An antibody Fv against a bacterial GIY-YIG domain-containing protein

We start with an antibody Fv modelled against a bacterial GIY-YIG domain-containing protein, with loops from both VH and VL gathered around a stretch near the target's C-terminus. Every structure here is predicted, and every effect on binding is computed from those structures rather than measured.

The target: MEWQPCVYILASRRHGTLYVGVTSNLIGRLIQHREGLIPGFTSRYGVHRLVWYDVADTMEAAIHREKQLKRWNRDWKLRLIEEHNPGWDDLALGLGLPPVKESDT

The starting design: VH: QVQLVQSGAEVKKPGSSVKVSCKASGGSISYYAIHWVRQAPGQGLEWMGIIIARLRFTYYNQRFKGRVTITADESTSTAYMELSSLRSEDTAVYYCARIEPNEPEKYRFAVWGQGTLVTVSS VL: DIVMTQTPLSLSVTPGQPASISCRSSQSLLYSNGKTYLHWYLQKPGQSPQLLIYEVSNRFSGVPDRFSGSGSGTDFTLKISRVEAEDVGVYYCMQLSPLTATFGQGTKLEIK

This is the structural model for those sequences.
Amino acid sequence: MEWQPCVYILASRRHGTLYVGVTSNLIGRLIQHREGLIPGFTSRYGVHRLVWYDVADTMEAAIHREKQLKRWNRDWKLRLIEEHNPGWDDLALGLGLPPVKESDT
Amino acid sequence: QVQLVQSGAEVKKPGSSVKVSCKASGGSISYYAIHWVRQAPGQGLEWMGIIIARLRFTYYNQRFKGRVTITADESTSTAYMELSSLRSEDTAVYYCARIEPNEPEKYRFAVWGQGTLVTVSS
Amino acid sequence: DIVMTQTPLSLSVTPGQPASISCRSSQSLLYSNGKTYLHWYLQKPGQSPQLLIYEVSNRFSGVPDRFSGSGSGTDFTLKISRVEAEDVGVYYCMQLSPLTATFGQGTKLEIK
């Protein structure tokens, strides 16, 4: 029933545009992003590939981590992603979500 | 290529528990869901539940709620399924399975463990 | 939640003759991205299930062209144009949705 607080990074493609987000329901939020139900940056620029995420014990800790990552320079974010996802795979597939529409990739 | 290797067959008494392991070789389980499926003798495949280790997420088929616990150890790339309060009808082959990553055919079970026979005898 | 119903549950076929297996879901399997994640597996005796057809109609690598899948929405069919001895086993349809999977009861195919 209850989801885990998460910080996540979306990318448009390998080494593409990055978006840092926070949520208490990662799978539900990813569905919203992929169906264009969240207006804004990610829907306008096709930033949908989940390239990194991690859980936190509380929503406050997740928000703190999100703010920290948003302050990081791009090279630090790239290294964070590649530490455990060097191929820039869409990790949403590992969460059981179907592939994004062909036009987004 | 990724392989899923399961622990060996077990014989158990009613009322006891069994814990079956599923180790991924050639890859990590952290970001990829591991599903558990069982098959009683002469019966079809029955989905038991899912774990996504990095998300700390599990979800169970309601008919097993309260008896099944699925866990994972990311450091050893191993998932576990524990079934408690065993009954004779729990005699089955237990499989782990996962979605094949990074391919156009990704959203289906393409990798299965070899199966683990659990026999519950009175 | 989603129930998958296969018919027939058993099928006995003379070699060289066609076979047809039906699978029906309790609700539409069409996903918002326009795809349908309905798959067919073959489990030969003593083996783990093997992927045969993915996304309704696509043959998995190495699967002979005598196997074909079709359907949409809630109704799906697996056809074997000419059954061979190596085709014996149990056929399962399976739906995959976020976080869950559901199998049909299975159809045992035997040679007469």

Numbering is sequential along each chain, not by an antibody scheme. The backbone of VH A33 hydrogen-bonds to that of target G94, in a short helix, and VH Y107 lies along the following target loop, G96 to P99. VL Y31, N33 and Y37 meet that loop's prolines, while CDR-H2 reaches the target strand around Y53.

The first step makes VH A33T and VH I99N. A33 holds the backbone bond to target G94, and I99 grazes target L93. Would the pair help or hurt the interaction?

Prediction: Hurt, badly. The variant cannot be placed reliably on the target. A branched threonine may crowd the close backbone approach, but the two substitutions cannot be judged separately.

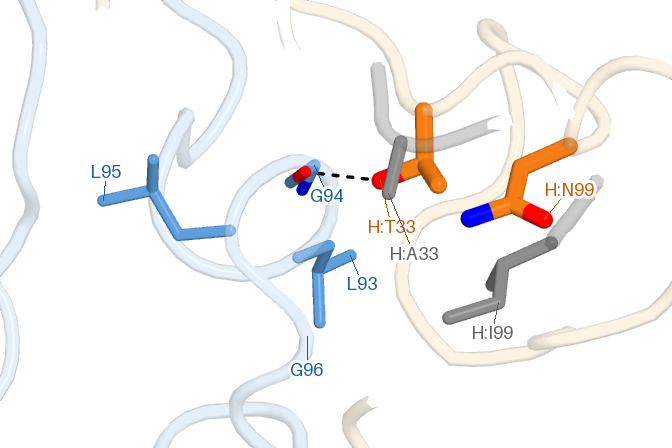
VH A33T and I99N beside target L93 to G96, with old side chains gray, new ones orange and target residues blue. Only one of the repeated predictions is pictured each time, with dashes for its possible hydrogen bonds; the description keeps to bonds found in a majority of the models.

Next come VH A33L and VH L55W. The alanine sits at target G94, and L55 rests against target L26 and Y53. How is the computed favourability of binding affected?

Prediction: It goes down sharply, and no trustworthy arrangement emerges. Both substitutions add bulk, so crowding at either site is plausible.

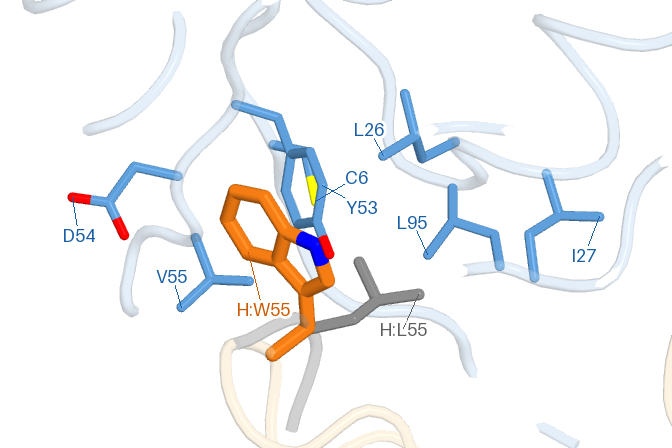
VH L55W, laid onto the earlier design's pose, near target L26, I27, Y53 and L95.

VH Y31 leans on target Y53 and L91. How does VH Y31N stack up against the incumbent, our best design so far?

Prediction: Ahead of it, and Y31N is carried forward. N31 hydrogen-bonds to target Y53. VH R54 gains a salt bridge to target D54, and VH I52 and F57 reach target I27, although losses include the bond from VH Y32 to target D89. A small polar side chain seems to let the neighbouring loops settle more favourably.

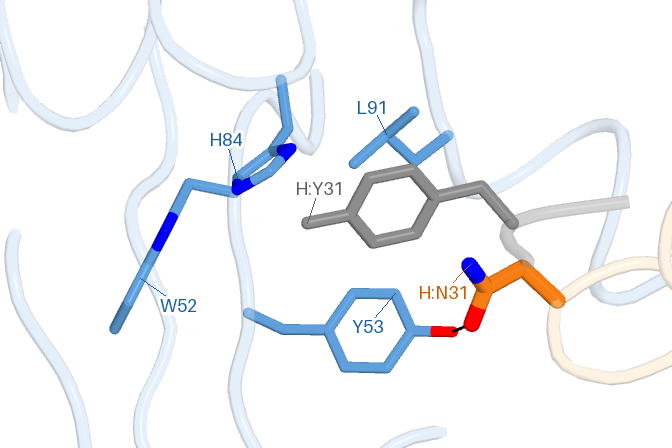
VH Y31N with target W52, Y53, H84 and L91.

Now take VH E105Q with VL Y31H. E105 touches target L93 and lies near the similarly charged target D89, while VL Y31 meets target P98. Is the binder improved?

Prediction: It appears so, and both substitutions are kept. Q105 contacts target D89 and L93, and VL H31 still meets target P98. Relief of charge repulsion is a likely explanation, though the histidine may also contribute.

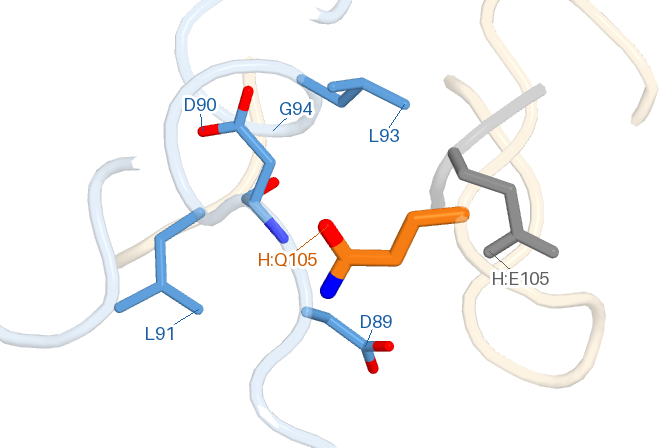
VH E105Q near target D89 and L93.

VH N31 now hydrogen-bonds to target Y53. How would you rate VH N31L against the incumbent?

Prediction: It probably underperforms. Leucine touches target Y53 but cannot form the side-chain hydrogen bond, and the bridge from VH R54 to target D54 disappears. Since leucine and asparagine are similar in size, polarity seems to matter here.

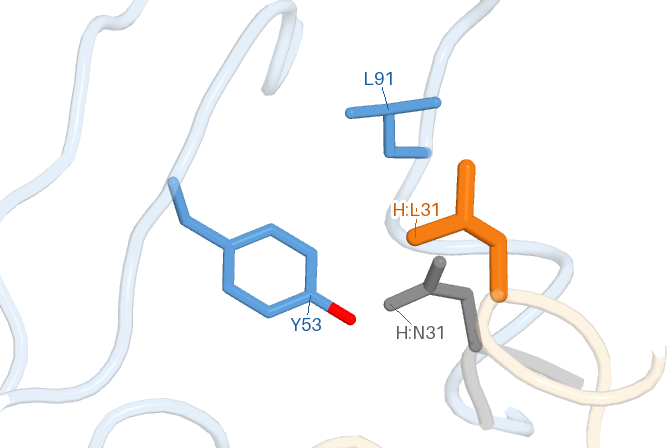
VH N31L with target Y53 and L91.

Consider VH R54M with VH F57I. R54 lies against target Y53 and pairs with D54, while F57 covers target M1 and I27. How does this variant compare in expected affinity?

Prediction: It falls far short. M54 keeps the Y53 contact without the salt bridge, I57 only brushes I27, and VL L99 loses its backbone bond to target G96. Lost charge pairing and lost aromatic surface may both count.

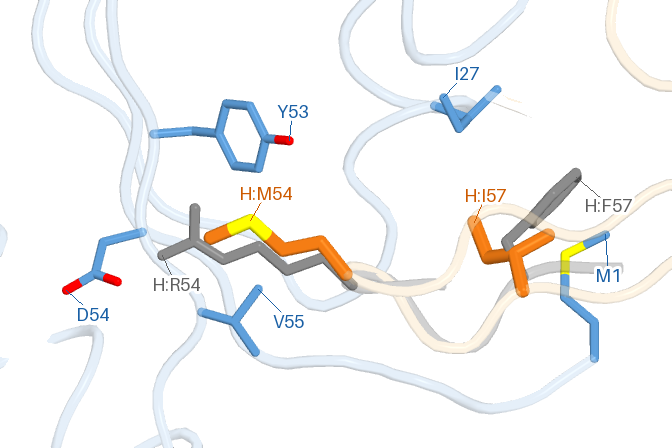
VH R54M and F57I with target M1, I27, Y53, D54 and V55.

VH L55 nestles among target L26, I27 and L95. Would VH L55V help or hurt?

Prediction: Neither, really, so the incumbent keeps leucine. Valine contacts target Y53 instead, apparently trading one hydrophobic resting place for a comparable one.

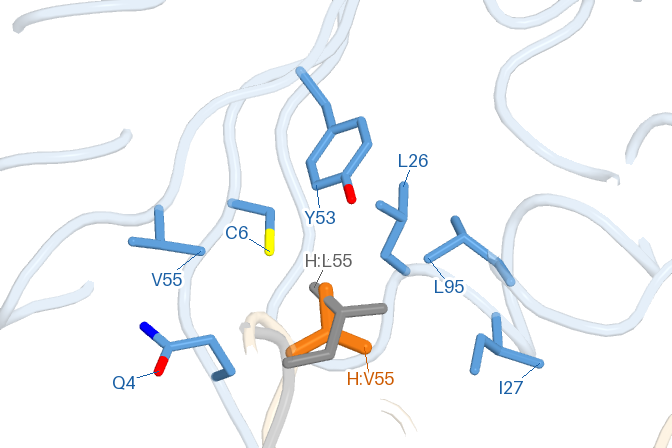
VH L55V among target L26, I27, Y53 and L95.

VH K106 makes only glancing contact with target L93. What does VH K106Y do to the modelled favourability of binding?

Prediction: It goes down steeply. The tyrosine finds no stable partner, VH I99 leaves target L93, and VL L99 loses packing against target G96 and L97. The lysine's slight contact does not explain so large an effect; an altered CDR-H3 shape might.

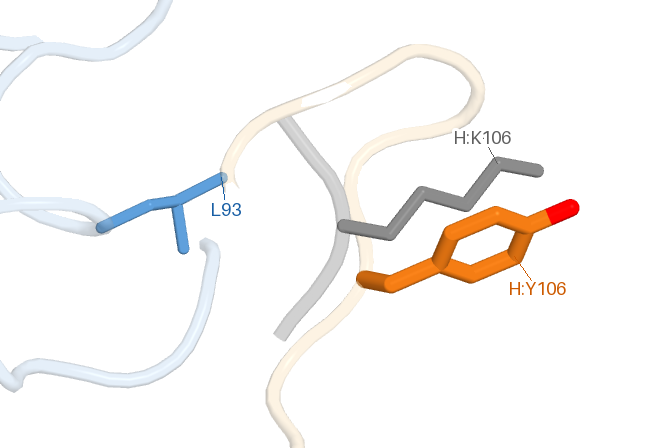
VH K106Y beside target L93.

This step combines VH I50T and VL L99E. I50 skims target G96, while L99 touches target I27, G96 and L97 and shares a backbone hydrogen bond with G96. Where does the variant stand against the incumbent?

Prediction: Far behind it. Neither new residue holds a consistent contact. A carboxylate probably suits this hydrophobic patch poorly, though the threonine's share is unknown.

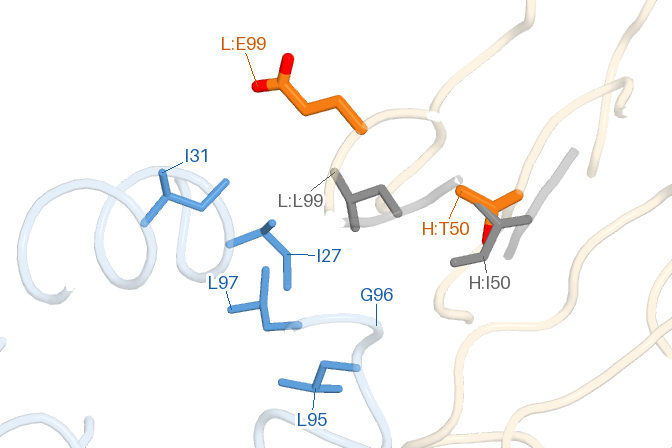
VL L99E and VH I50T with target I27, I31, L95, G96 and L97.

Suppose we make VH I52V and VH Q105P. I52 contacts target I27 and L95, and Q105 contacts target D89 and L93. Is the binder improved?

Prediction: It appears so, and both join the incumbent. The new residues keep the same partners, so the contacts leave the gain unexplained. Proline may stiffen CDR-H3 in a useful shape, or valine may fit more easily.

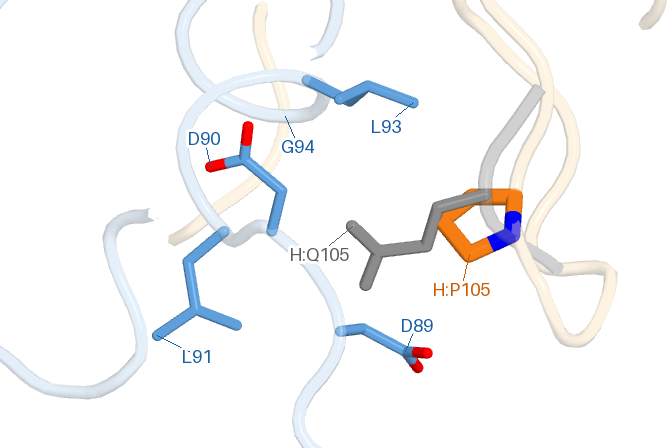
VH Q105P near target D89 and L93.

Take VH L55W with VH R56N. L55 now touches target L26, I27, Y53 and L95, and R56 touches target E2. How would you evaluate this pair?

Prediction: It probably underperforms by a wide margin. Tryptophan spreads toward target Q4, C6 and V55 but gives up I27 and L95, and N56 has no settled partner. VL contacts with the target's C-terminal loop also thin out. The large ring may displace the binder, though losing the arginine could matter too.

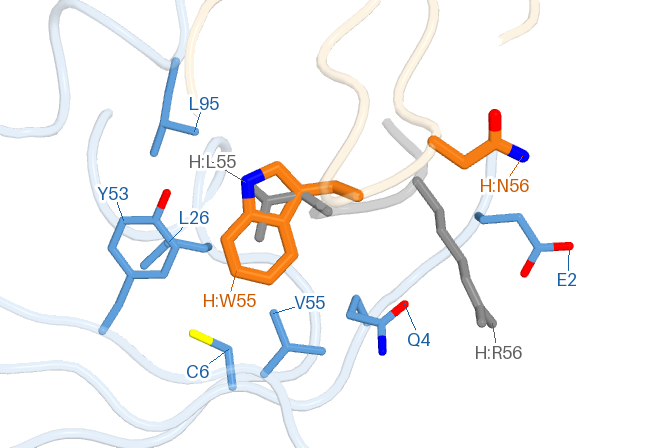
VH L55W and R56N with target E2, Q4, C6, L26, Y53, V55 and L95.

VH N31Y and VH V52I together restore starting residues. N31 bonds to target Y53, and V52 meets target I27 and L95. How does the expected affinity compare with the incumbent's?

Prediction: It falls well short. Y31 rests on target Y53 and L91, and I52 retains only target L95. The binder shifts, breaking the VH R54 bridge to target D54 and the VL L99 backbone bond to target G96. The added bulk plausibly changes how the Fv sits.

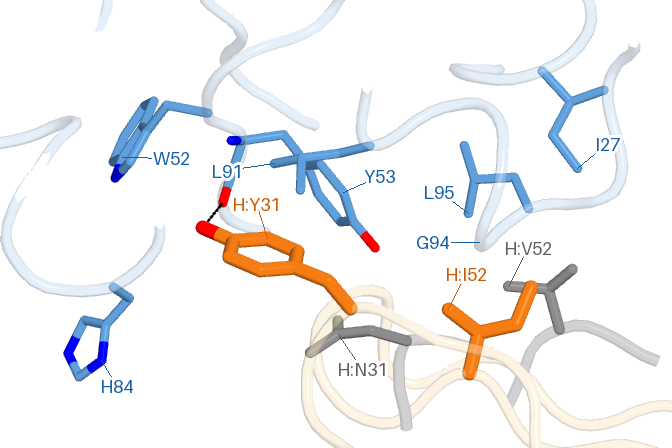
VH N31Y and V52I near target I27, Y53, L91 and L95.

Now consider VH R54Q and VH Y107R. R54 touches target Y53 and V55 and bridges to D54. Y107 lines target G96 to P98 and hydrogen-bonds to the G96 backbone. Would these substitutions help or hurt?

Prediction: Hurt, severely. There is no dependable complex to inspect, but removing a salt bridge and an aromatic platform together probably loosens separate parts of the interface.

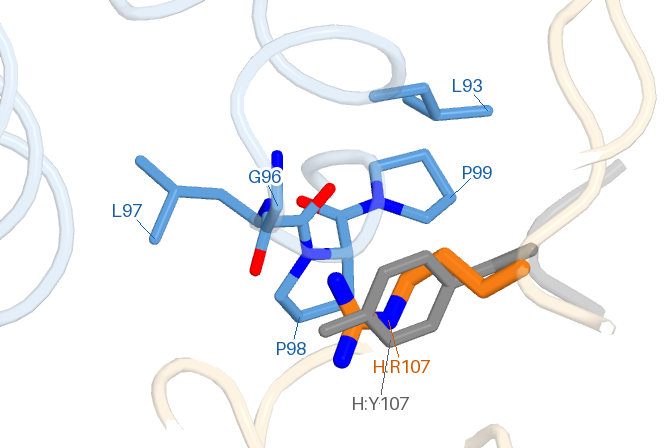
VH Y107R, laid onto the earlier design's pose, beside target L93 and G96 to P99.

Another step pairs VH N31L with VH Y107K, replacing the residues that hydrogen-bond to target Y53 and G96. How does the computed favourability of binding respond?

Prediction: It goes down greatly, and the binder's placement becomes uncertain. N31L alone costs less in an earlier design, which suggests that a flexible, charged lysine is a poor stand-in for the tyrosine ring.

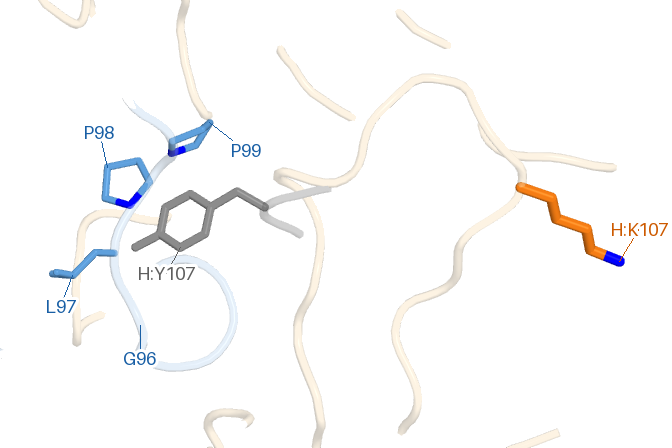
VH Y107K, laid onto the earlier design's pose, beside target G96 to P99.

What about VH N31Y by itself, replacing the asparagine bonded to target Y53? How does it stack up against the incumbent?

Prediction: Behind it. Tyrosine touches Y53 without the hydrogen bond, VH V52 loses target I27, and VL L99 loses packing against target G96 and L97. The drop is smaller than with V52I included, suggesting that valine helps, at least alongside this tyrosine.

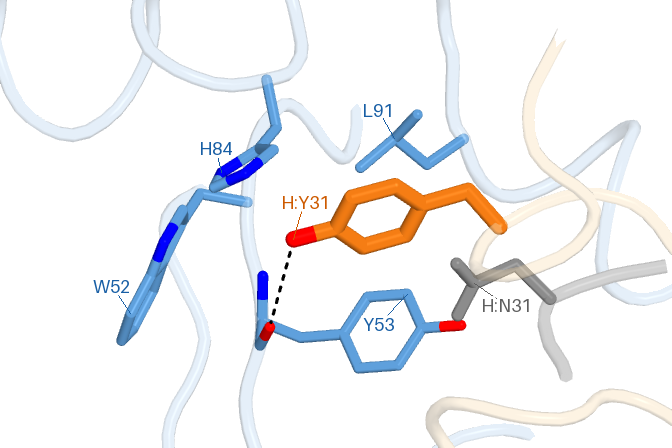
VH N31Y with target W52, Y53, H84 and L91.

Next are VH P105Q and VL P98V. P105 sits against target D89 and L93, and VL P98 against the target's own P98. Is the binder improved?

Prediction: It appears not; modelled binding worsens greatly. Neither replacement stays in contact, and VL L99 loses its backbone bond to target G96. The prolines may hold their loops in shape. Since VH Q105 does reach the target in an earlier incumbent, glutamine alone may not explain the loss.

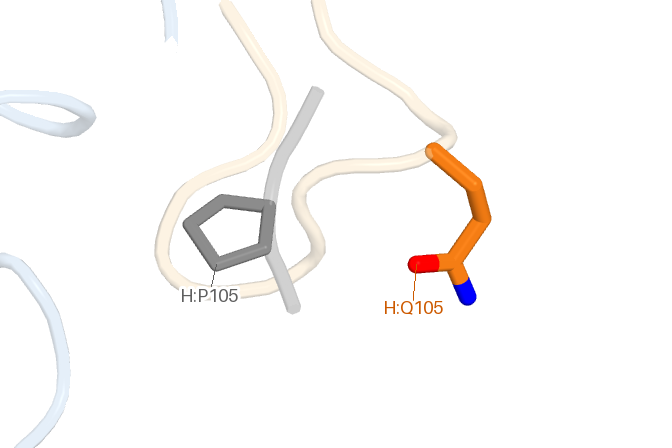
VH P105Q, with the old binder laid onto the new pose and no target residue near enough to draw.

Consider VH A33L with VH E103D. A33 makes its backbone bond to target G94, and E103 lies near the likewise negative target D89. How would you rate the variant?

Prediction: It probably underperforms, and heavily. L33 touches target L95 and G96 but loses the G94 bond, and D103 makes no lasting contact. VH Y32 also leaves target G94, and the VH R54 salt bridge opens. Crowding at VH 33 would fit every variant that enlarges it, although each carries a second substitution.

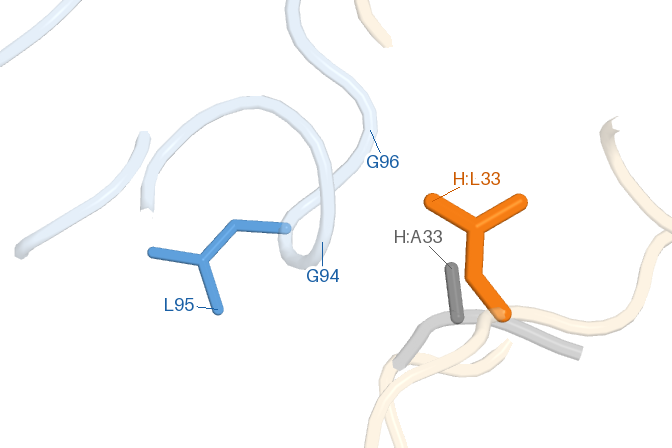
VH A33L with target G94, L95 and G96.

The best design of the series is therefore the incumbent from the tenth step, carrying VH Y31N, I52V and E105P (by way of glutamine) and VL Y31H. It is predicted to bind far better than the start, with a confidently modelled interface.

Its sequence: VH: QVQLVQSGAEVKKPGSSVKVSCKASGGSISNYAIHWVRQAPGQGLEWMGIIVARLRFTYYNQRFKGRVTITADESTSTAYMELSSLRSEDTAVYYCARIEPNEPPKYRFAVWGQGTLVTVSS VL: DIVMTQTPLSLSVTPGQPASISCRSSQSLLHSNGKTYLHWYLQKPGQSPQLLIYEVSNRFSGVPDRFSGSGSGTDFTLKISRVEAEDVGVYYCMQLSPLTATFGQGTKLEIK

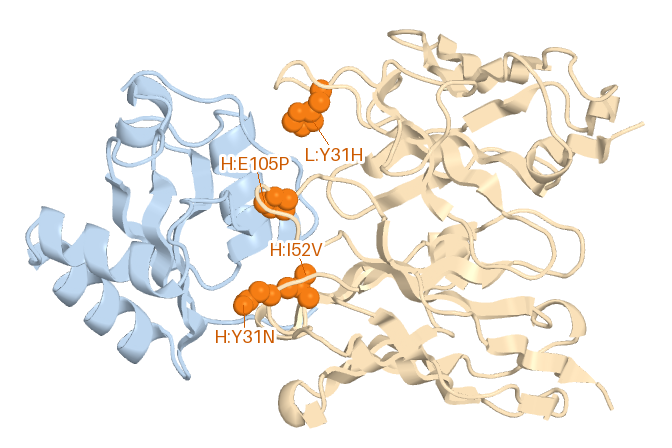
The whole final complex, with the target pale blue, the binder pale orange and side chains that differ from the start as orange spheres.

So what does this target want? Along its stretch from L93 to P99, the predictions favour backbone hydrogen bonds with close nonpolar packing around them: a small alanine at VH 33 against target G94, and tyrosine at VH 107 and leucine at VL 99 against target G96 and L97. The evidence for these comes from paired substitutions.

At the target strand, the clearest predicted preference is for asparagine at VH 31, bonding to target Y53, over leucine or tyrosine. The favoured designs also pair VH R54 with target D54. The target patch of L26, I27 and L95 appears to suit modest hydrophobic side chains, valine at VH 52 and leucine or valine at VH 55, with VH F57 alongside. Near target D89, the predictions favour an uncharged VH 105, with proline in the best design.

They argue against tyrosine at VH 106 and, less directly, against extra bulk at VH 33 or 55, charge at VH 107 or VL 99, and replacing the prolines at VH 105 and VL 98 together.